# Replacements in a nanobody designed against a lipocalin-like protein from Flavobacteriaceae

Target, the lipocalin-like protein (possibly a single domain of it): MLITAQEKECFDIKNGKFKYLDSQSNEFIVKRIDSIQVDSCTTVNFVYHSKIHWKSECEYEMTVFKVNDSLYNQILGNVFEFKIMSIENNKIKLKTKTVNKKREMEYIMNILD

Starting nanobody, the binder (numbered sequentially along the chain): QVQLQESGGGLVQAGGSLRLSCAASGNQENILAMGWYRQAPGKEREFVASIDSDGDIYYADSVKGRFTISRDNAKNTVYLQMNSLKPEDTAVYYCAVLDDDSSGNALFSIYWGQGTQVTVSS

All structures and effects were computed predictions, and nothing was measured in a laboratory.

## Candidate 1: asparagine 105 to glycine, phenylalanine 108 to tyrosine

This pair of CDR3 replacements ranked higher than the starting design and became the reference. Tyr108 kept the aromatic packing against target Phe46, Tyr48, Ile75 and Phe80 and added a hydrogen bond to Asn78. Gly105, like the asparagine, only grazed the target. A hydroxyl finding a partner at the rim of a hydrophobic patch could explain the gain, although neither replacement was tested alone.

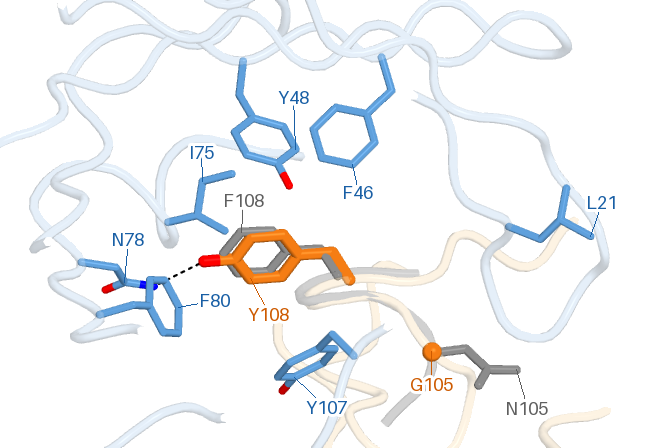
Phenylalanine 108 to tyrosine and asparagine 105 to glycine near target Phe46, Tyr48, Asn78 and Phe80, with old side chains gray, new ones orange and target residues blue. Dashes in these pictures mark polar contacts in a single prediction; the description keeps to bonds found in a majority of the models.

## Candidate 2: serine 102 to proline, alanine 106 to serine

The ranking was essentially unchanged, and the reference was kept. In CDR3, Pro102 packed against target Arg103 and Met105, while Ser106 retained the alanine's contacts with target Tyr20 and Asp22. Binder Ile110 gained a backbone hydrogen bond to target Asp22, but binder Asp101 lost its bond to Ser23, so the changes may have cancelled.

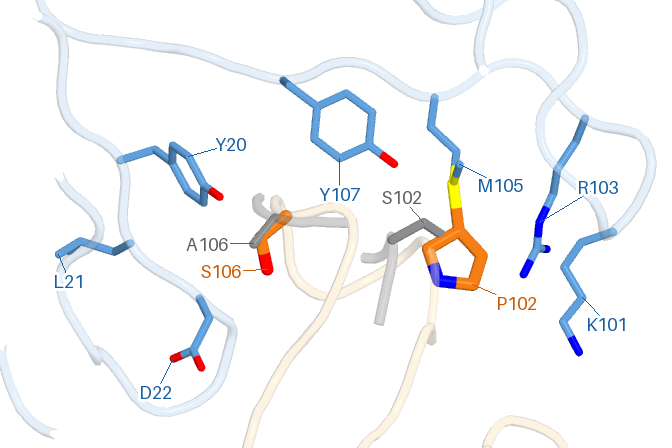
Alanine 106 to serine and serine 102 to proline, with target Tyr20, Asp22, Arg103 and Met105.

## Candidate 3: tyrosine 58 to glutamine, glycine 104 to glutamine

The result was a large predicted loss. In CDR2, Tyr58 had lain against target Ser70 and Asn73, whereas glutamine reached only Ser70. Gln104 in CDR3 found no stable partner, and binder Phe47 lost target Leu71. Removing a flat ring from the target helix or restricting a flexible loop position could each have contributed.

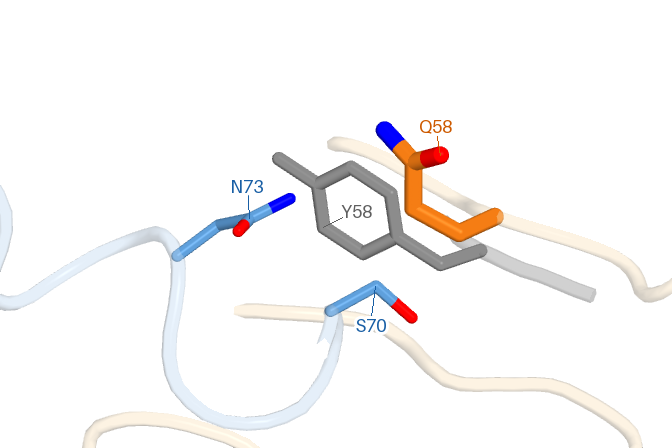
Tyrosine 58 to glutamine, with target Ser70 and Asn73.

## Candidate 4: leucine 32 to glutamine, glycine 35 to tyrosine

The modelled interaction became much weaker. In CDR1, Gln32 remained peripheral, while Tyr35 packed on target Leu71, which the glycine had merely brushed. However, binder Tyr37, Phe47 and Ser50 lost packing with target Asp69, Ser70 and Leu71, respectively. The added ring probably crowded an already fitted surface.

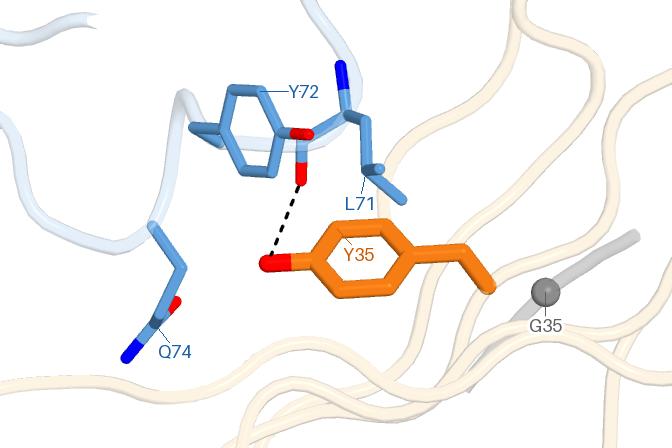
Glycine 35 to tyrosine, with target Leu71, Tyr72 and Gln74.

## Candidate 5: serine 102 to glycine, alanine 106 to valine

These CDR3 replacements ranked far lower than the reference. Gly102 stayed in marginal contact with target Met105. Val106 lay against target Leu21 and Asp22 instead of Tyr20 and Asp22, and binder Phe47 lost target Leu71. A branched side chain may have been too bulky at 106, though the glycine could also have loosened the loop.

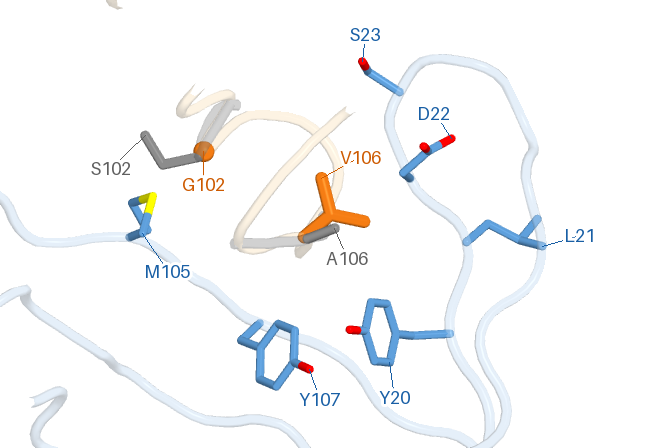
Alanine 106 to valine and serine 102 to glycine, with target Tyr20, Leu21, Asp22 and Met105.

## Candidate 6: tyrosine 58 to glutamate, leucine 107 to tyrosine

The pair was predicted to diminish binding. Glu58 lost target Asn73. The new CDR3 tyrosine gave up target Phe82, reached Thr96 and Lys97, and hydrogen-bonded to the Lys97 backbone. Further hydrogen bonds appeared in CDR2, but binder Phe47 and Ser50 lost their packing on the target helix. The polar gains apparently did not compensate for the lost packing.

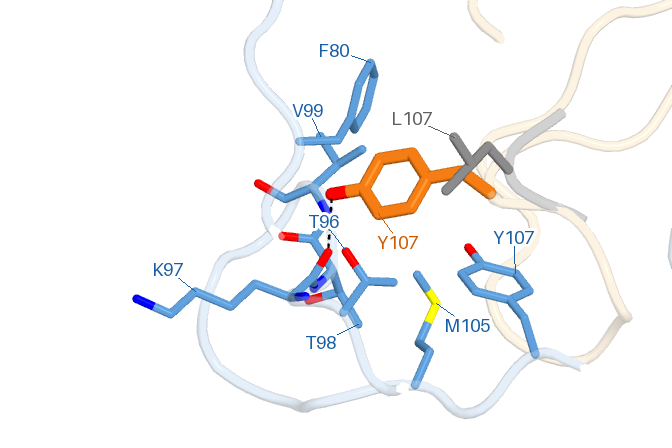
Leucine 107 to tyrosine, with target Phe80, Thr96, Lys97 and Tyr107.

## Candidate 7: alanine 33 to asparagine, aspartate 54 to serine

This candidate ranked level with the reference and was not carried forward. Asn33 in CDR1 traded packing on target Leu71 for a hydrogen bond to its backbone, and Ser54 in CDR2 bonded to target Gln74. Framework Tyr37 moved from target Asp69 and Leu71 to Val44 and Tyr72, suggesting an exchange of comparable contacts.

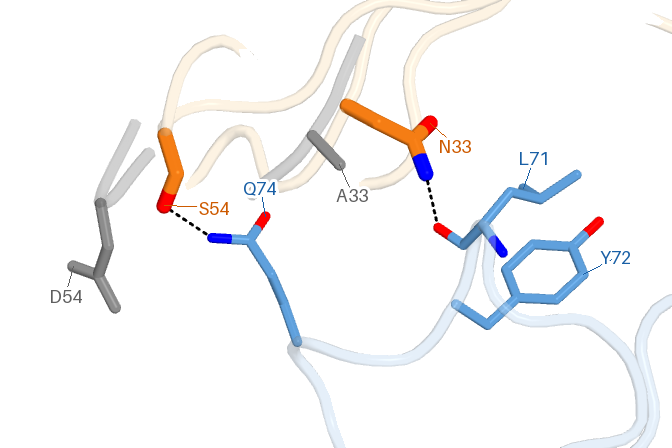
Alanine 33 to asparagine and aspartate 54 to serine, with target Leu71, Tyr72 and Gln74.

## Candidate 8: leucine 98 to methionine, alanine 106 to tyrosine

A large predicted loss followed. In the reference CDR3, Leu98 had rested on target Phe46 and Tyr72, and Ala106 on Tyr20 and Asp22. The candidate could not be placed reliably on the target, so its contacts offered no explanation. A tyrosine too large for the alanine's space was one possibility.

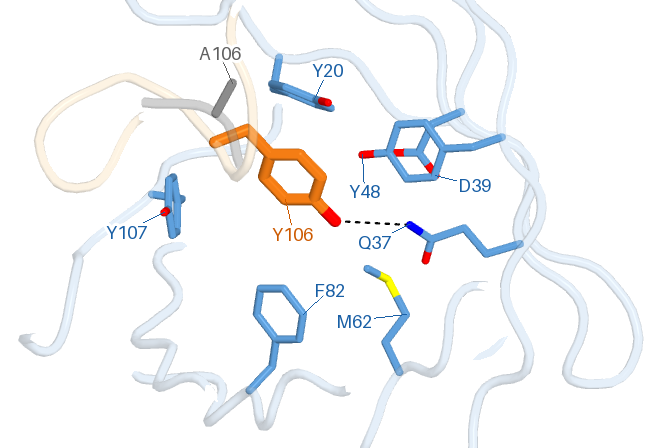
Alanine 106 to tyrosine, with target Tyr20, Tyr48, Met62 and Phe82.

## Candidate 9: tyrosine 58 to phenylalanine, aspartate 101 to glycine

The modelled interaction weakened. Phe58 preserved the packing on target Ser70 and Asn73. In CDR3, Gly101 lost the aspartate's hydrogen bond to target Ser23 and only skimmed Met105. That bond was the visible cost, but an effect of removing the Tyr58 hydroxyl could not be excluded.

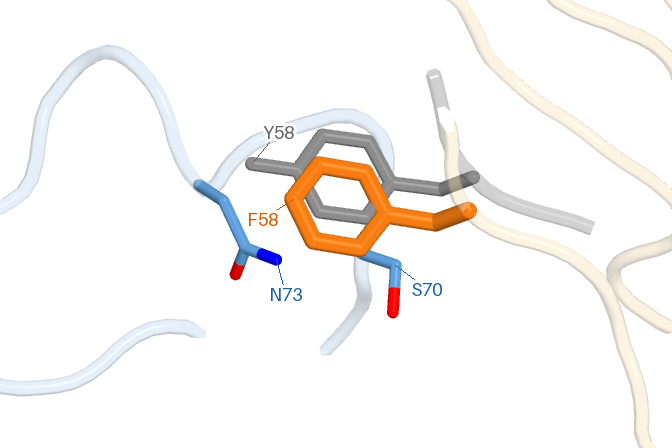
Tyrosine 58 to phenylalanine, with target Ser70 and Asn73.

## Candidate 10: serine 50 to arginine, tyrosine 108 to phenylalanine

The candidate ranked lower. Restoring Phe108 kept the hydrophobic packing but removed the hydrogen bond to target Asn78. Arg50 in CDR2 hydrogen-bonded to target Ser70, while binder Phe47 lost Ser70 and Leu71, and binder Tyr58 lost Ser70. The long arginine seemed to displace its aromatic neighbours, so the missing hydroxyl was not necessarily the cause.

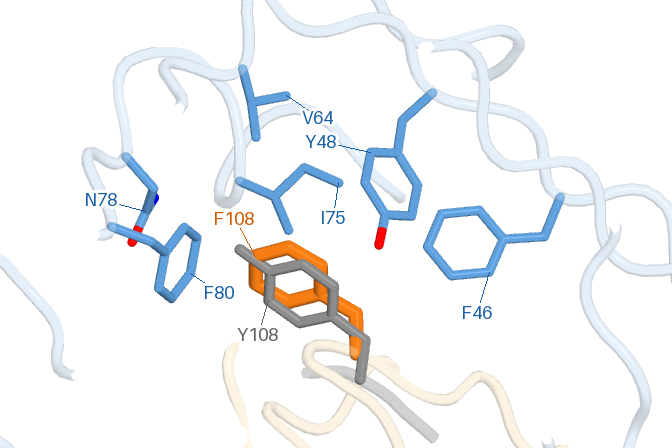
Tyrosine 108 to phenylalanine, with target Phe46, Tyr48, Ile75, Asn78 and Phe80.

## Candidate 11: glycine 104 to proline, alanine 106 to serine

Predicted binding diminished sharply. Pro104 shifted from target Asp22 and Ser23 toward Met105 and Glu106. Ser106 lost target Tyr20 but gained a backbone hydrogen bond to target Tyr107. Binder Phe47 and Leu98 also lost packing. Because Ser106 had been tolerated in candidate 2, distortion of CDR3 by the rigid proline was the likelier cause.

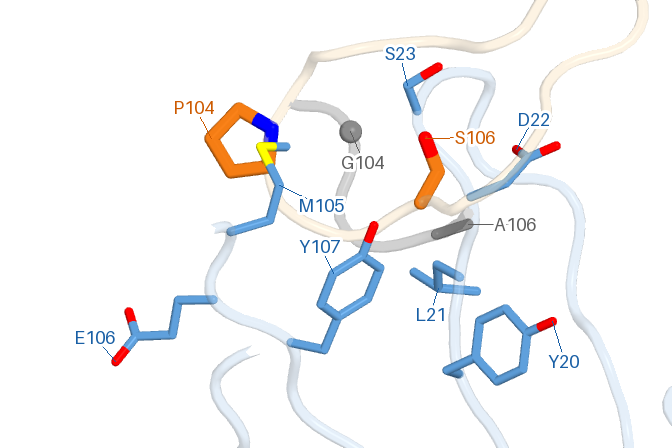
Glycine 104 to proline and alanine 106 to serine, with target Tyr20, Asp22, Ser23, Met105 and Tyr107.

## Candidate 12: serine 103 to aspartate, serine 109 to threonine

This CDR3 pair gave a predicted gain and became the reference. Thr109 kept the serine's packing on target Asp22 and added a hydrogen bond to it, perhaps because branching held the hydroxyl in a suitable orientation. Asp103 made only glancing contact with target Ser23, in place of Met105, and its contribution remained unresolved.

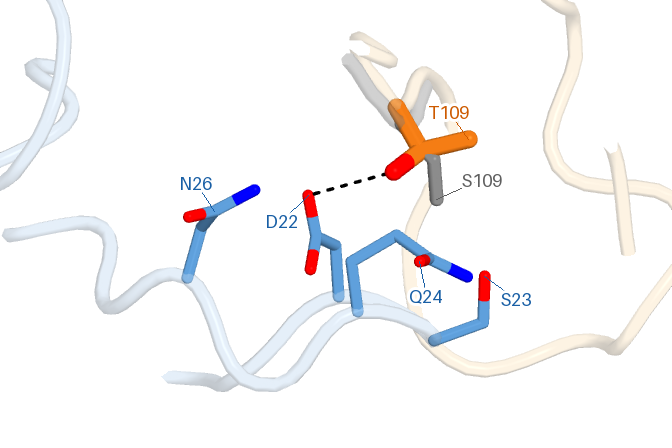
Serine 109 to threonine, with target Asp22, Ser23, Gln24 and Asn26.

## Candidate 13: serine 102 to leucine, glycine 104 to serine

The new reference ranked higher than this candidate. Leu102 packed on target Arg103 and Ser104 on target Ser23, where the original residues had made little or no contact. These additions did not explain the loss. CDR3 may have needed the backbone freedom of glycine at 104.

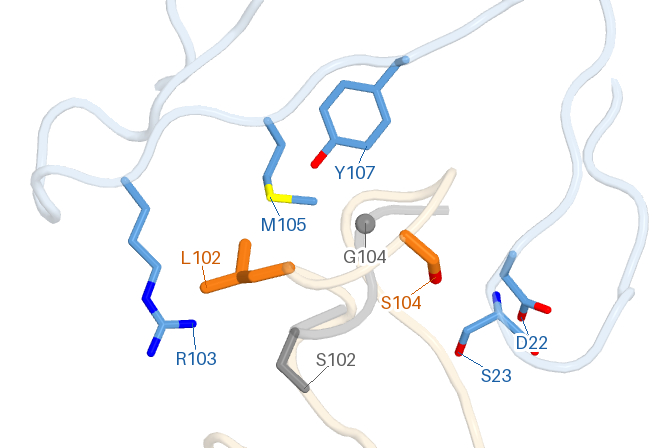
Serine 102 to leucine and glycine 104 to serine, with target Ser23, Arg103 and Met105.

## Candidate 14: tyrosine 58 to phenylalanine, threonine 109 to asparagine

The outcome was a predicted loss. Phe58 again matched the tyrosine's packing. Asn109 lay against target Asp22 and Gln24 but hydrogen-bonded to Asn26 instead of Asp22. This was consistent with Asp22 being the more useful partner, although both candidates carrying Phe58 had ranked lower.

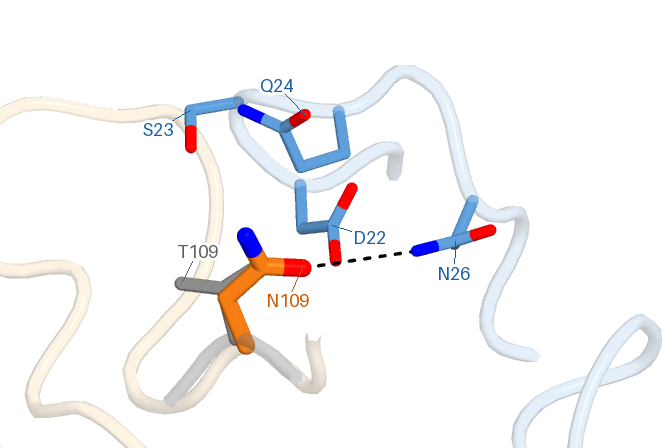
Threonine 109 to asparagine, with target Asp22, Gln24 and Asn26.

## Candidate 15: glycine 104 to methionine, glycine 105 to leucine

Replacing both CDR3 glycines weakened the modelled interaction. Met104 remained at the fringe of target Met105 and Tyr107, while Leu105 turned faint contacts into packing on target Asp22 and Ser23. That polar surface probably offered little to a hydrophobic side chain, and the loop may have lost useful flexibility.

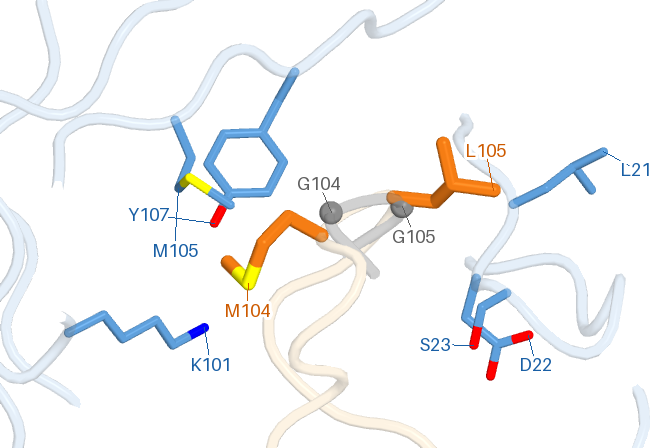
Glycine 105 to leucine and glycine 104 to methionine, with target Asp22, Ser23, Met105 and Tyr107.

## Candidate 16: leucine 107 to isoleucine, tyrosine 108 to isoleucine

This candidate ranked far lower. Ile107 kept target Phe80 and Phe82 but lost target Tyr107. Ile108 retained only Phe46 and Ile75, giving up Tyr48, Phe80 and the Asn78 hydrogen bond. Binder Thr109 also lost its bond to target Asp22. Hydrophobicity alone appeared insufficient without the reach of an aromatic ring at 108.

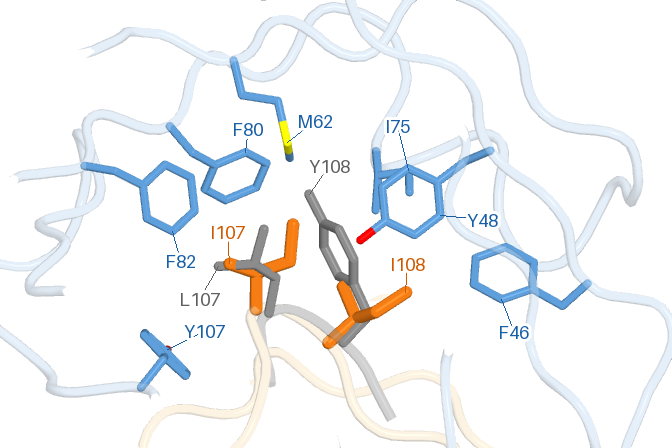
Tyrosine 108 to isoleucine and leucine 107 to isoleucine, with target Phe46, Tyr48, Ile75, Phe80 and Phe82.

## Candidate 17: serine 102 to threonine, isoleucine 110 to valine

These CDR3 replacements were predicted to boost binding, and the candidate became the reference. Val110 kept the packing on target Phe46 and Tyr72 and gained a backbone hydrogen bond to Gln24. Thr102, previously without a stable partner, bonded through its backbone to target Tyr107, although binder Leu107 lost its packing on that residue. The backbone bonds suggested a better-seated loop.

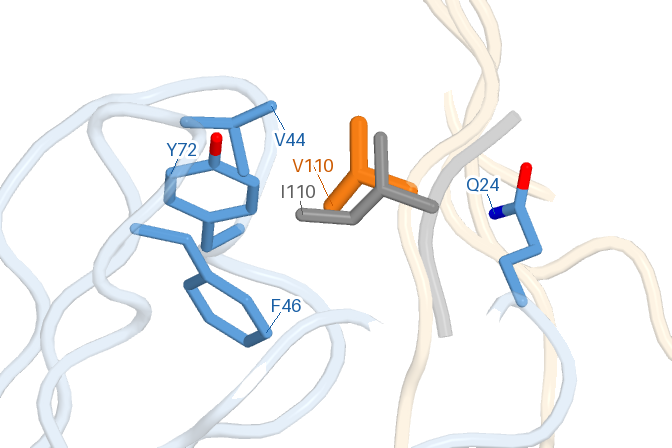
Isoleucine 110 to valine, with target Gln24, Val44, Phe46 and Tyr72.

## Candidate 18: glycine 104 to serine, leucine 107 to methionine

The modelled interaction grew weaker. Met107 extended the leucine's packing to target Tyr48, Met62 and Tyr107. Ser104 packed on target Asp22 and Ser23 and bonded to the Ser23 backbone, but the glycine's backbone-to-backbone bond was gone, as was the bond from binder Thr102 to target Tyr107. Broader packing seemingly did not offset the altered loop geometry.

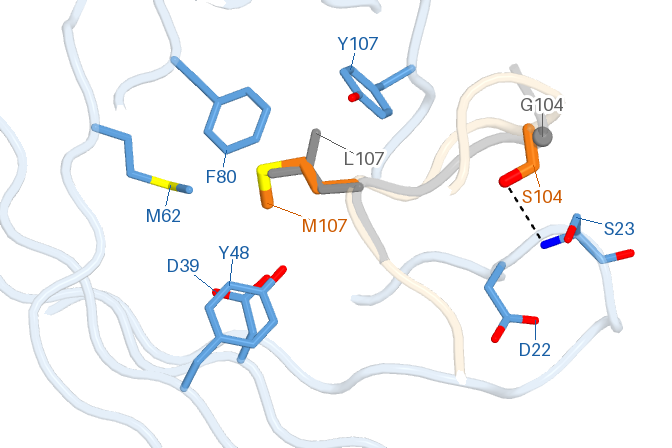
Leucine 107 to methionine and glycine 104 to serine, with target Ser23, Tyr48, Met62, Phe80 and Tyr107.

## Candidate 19: tyrosine 58 to serine, leucine 98 to tryptophan

The predicted loss was large. Ser58 lost target Asn73 and scarcely reached Ser70. Trp98 added target Leu71 to the leucine's contacts, and binder Val110 gained partners, but framework Tyr37 lost target Asp69 and Phe47 lost Ser70. The bulky indole may have pushed the helix away just as the support of Tyr58 was removed.

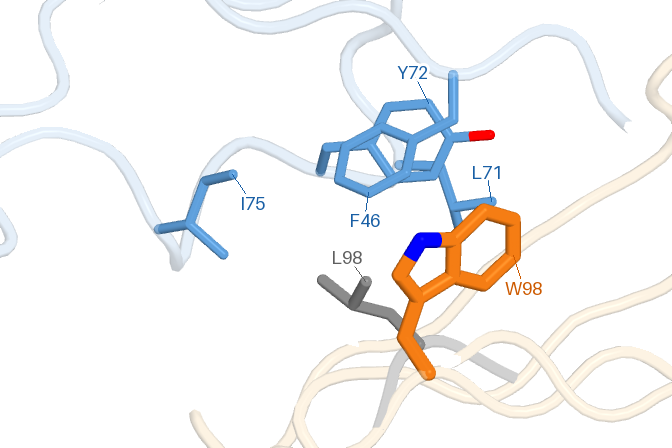
Leucine 98 to tryptophan, with target Phe46, Leu71, Tyr72 and Ile75.

## Final design and target preferences

Candidate 17 was the best design and ranked far higher than the start, with a confidently predicted interface. It carried Thr102, Asp103, Gly105, Tyr108, Thr109 and Val110, all in CDR3. In its model, binder Asp103 formed a salt bridge with target Arg103.

Final sequence: QVQLQESGGGLVQAGGSLRLSCAASGNQENILAMGWYRQAPGKEREFVASIDSDGDIYYADSVKGRFTISRDNAKNTVYLQMNSLKPEDTAVYYCAVLDDDTDGGALYTVYWGQGTQVTVSS

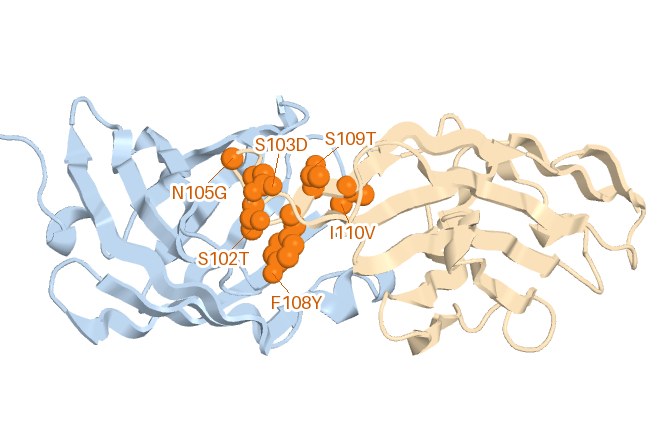
The final complex, with the target pale blue, the binder pale orange and side chains differing from the start as orange spheres.

The predictions favored the following features, with the caveat that replacements were always tested in pairs. The target's hydrophobic patch suited binder Tyr108, with its ring on Phe46, Tyr48, Ile75 and Phe80 and its hydroxyl available to Asn78. Moderately sized aliphatic residues completed the cover: binder Leu107 on target Phe80 and Phe82, and Leu98 and Val110 on target Phe46 and Tyr72.

The polar stretch from target Asp22 to Gln24 favored compact hydrogen-bonding residues, such as binder Asp101 and Thr109, together with glycines at 104 and 105 and alanine, or possibly serine, at 106. Target Asp69 to Gln74 was best met by the rings of binder Tyr37, Phe47 and Tyr58, with small residues at 35 and 50.

Every candidate that replaced binder Tyr58, Gly104 or Leu107 ranked lower, as did those adding bulk at 35, 50 or 98, valine or tyrosine at 106, or a non-aromatic residue at 108. The predictions favored modest replacements that preserved packing and added hydrogen bonds over larger side chains that gained contacts at their neighbours' expense.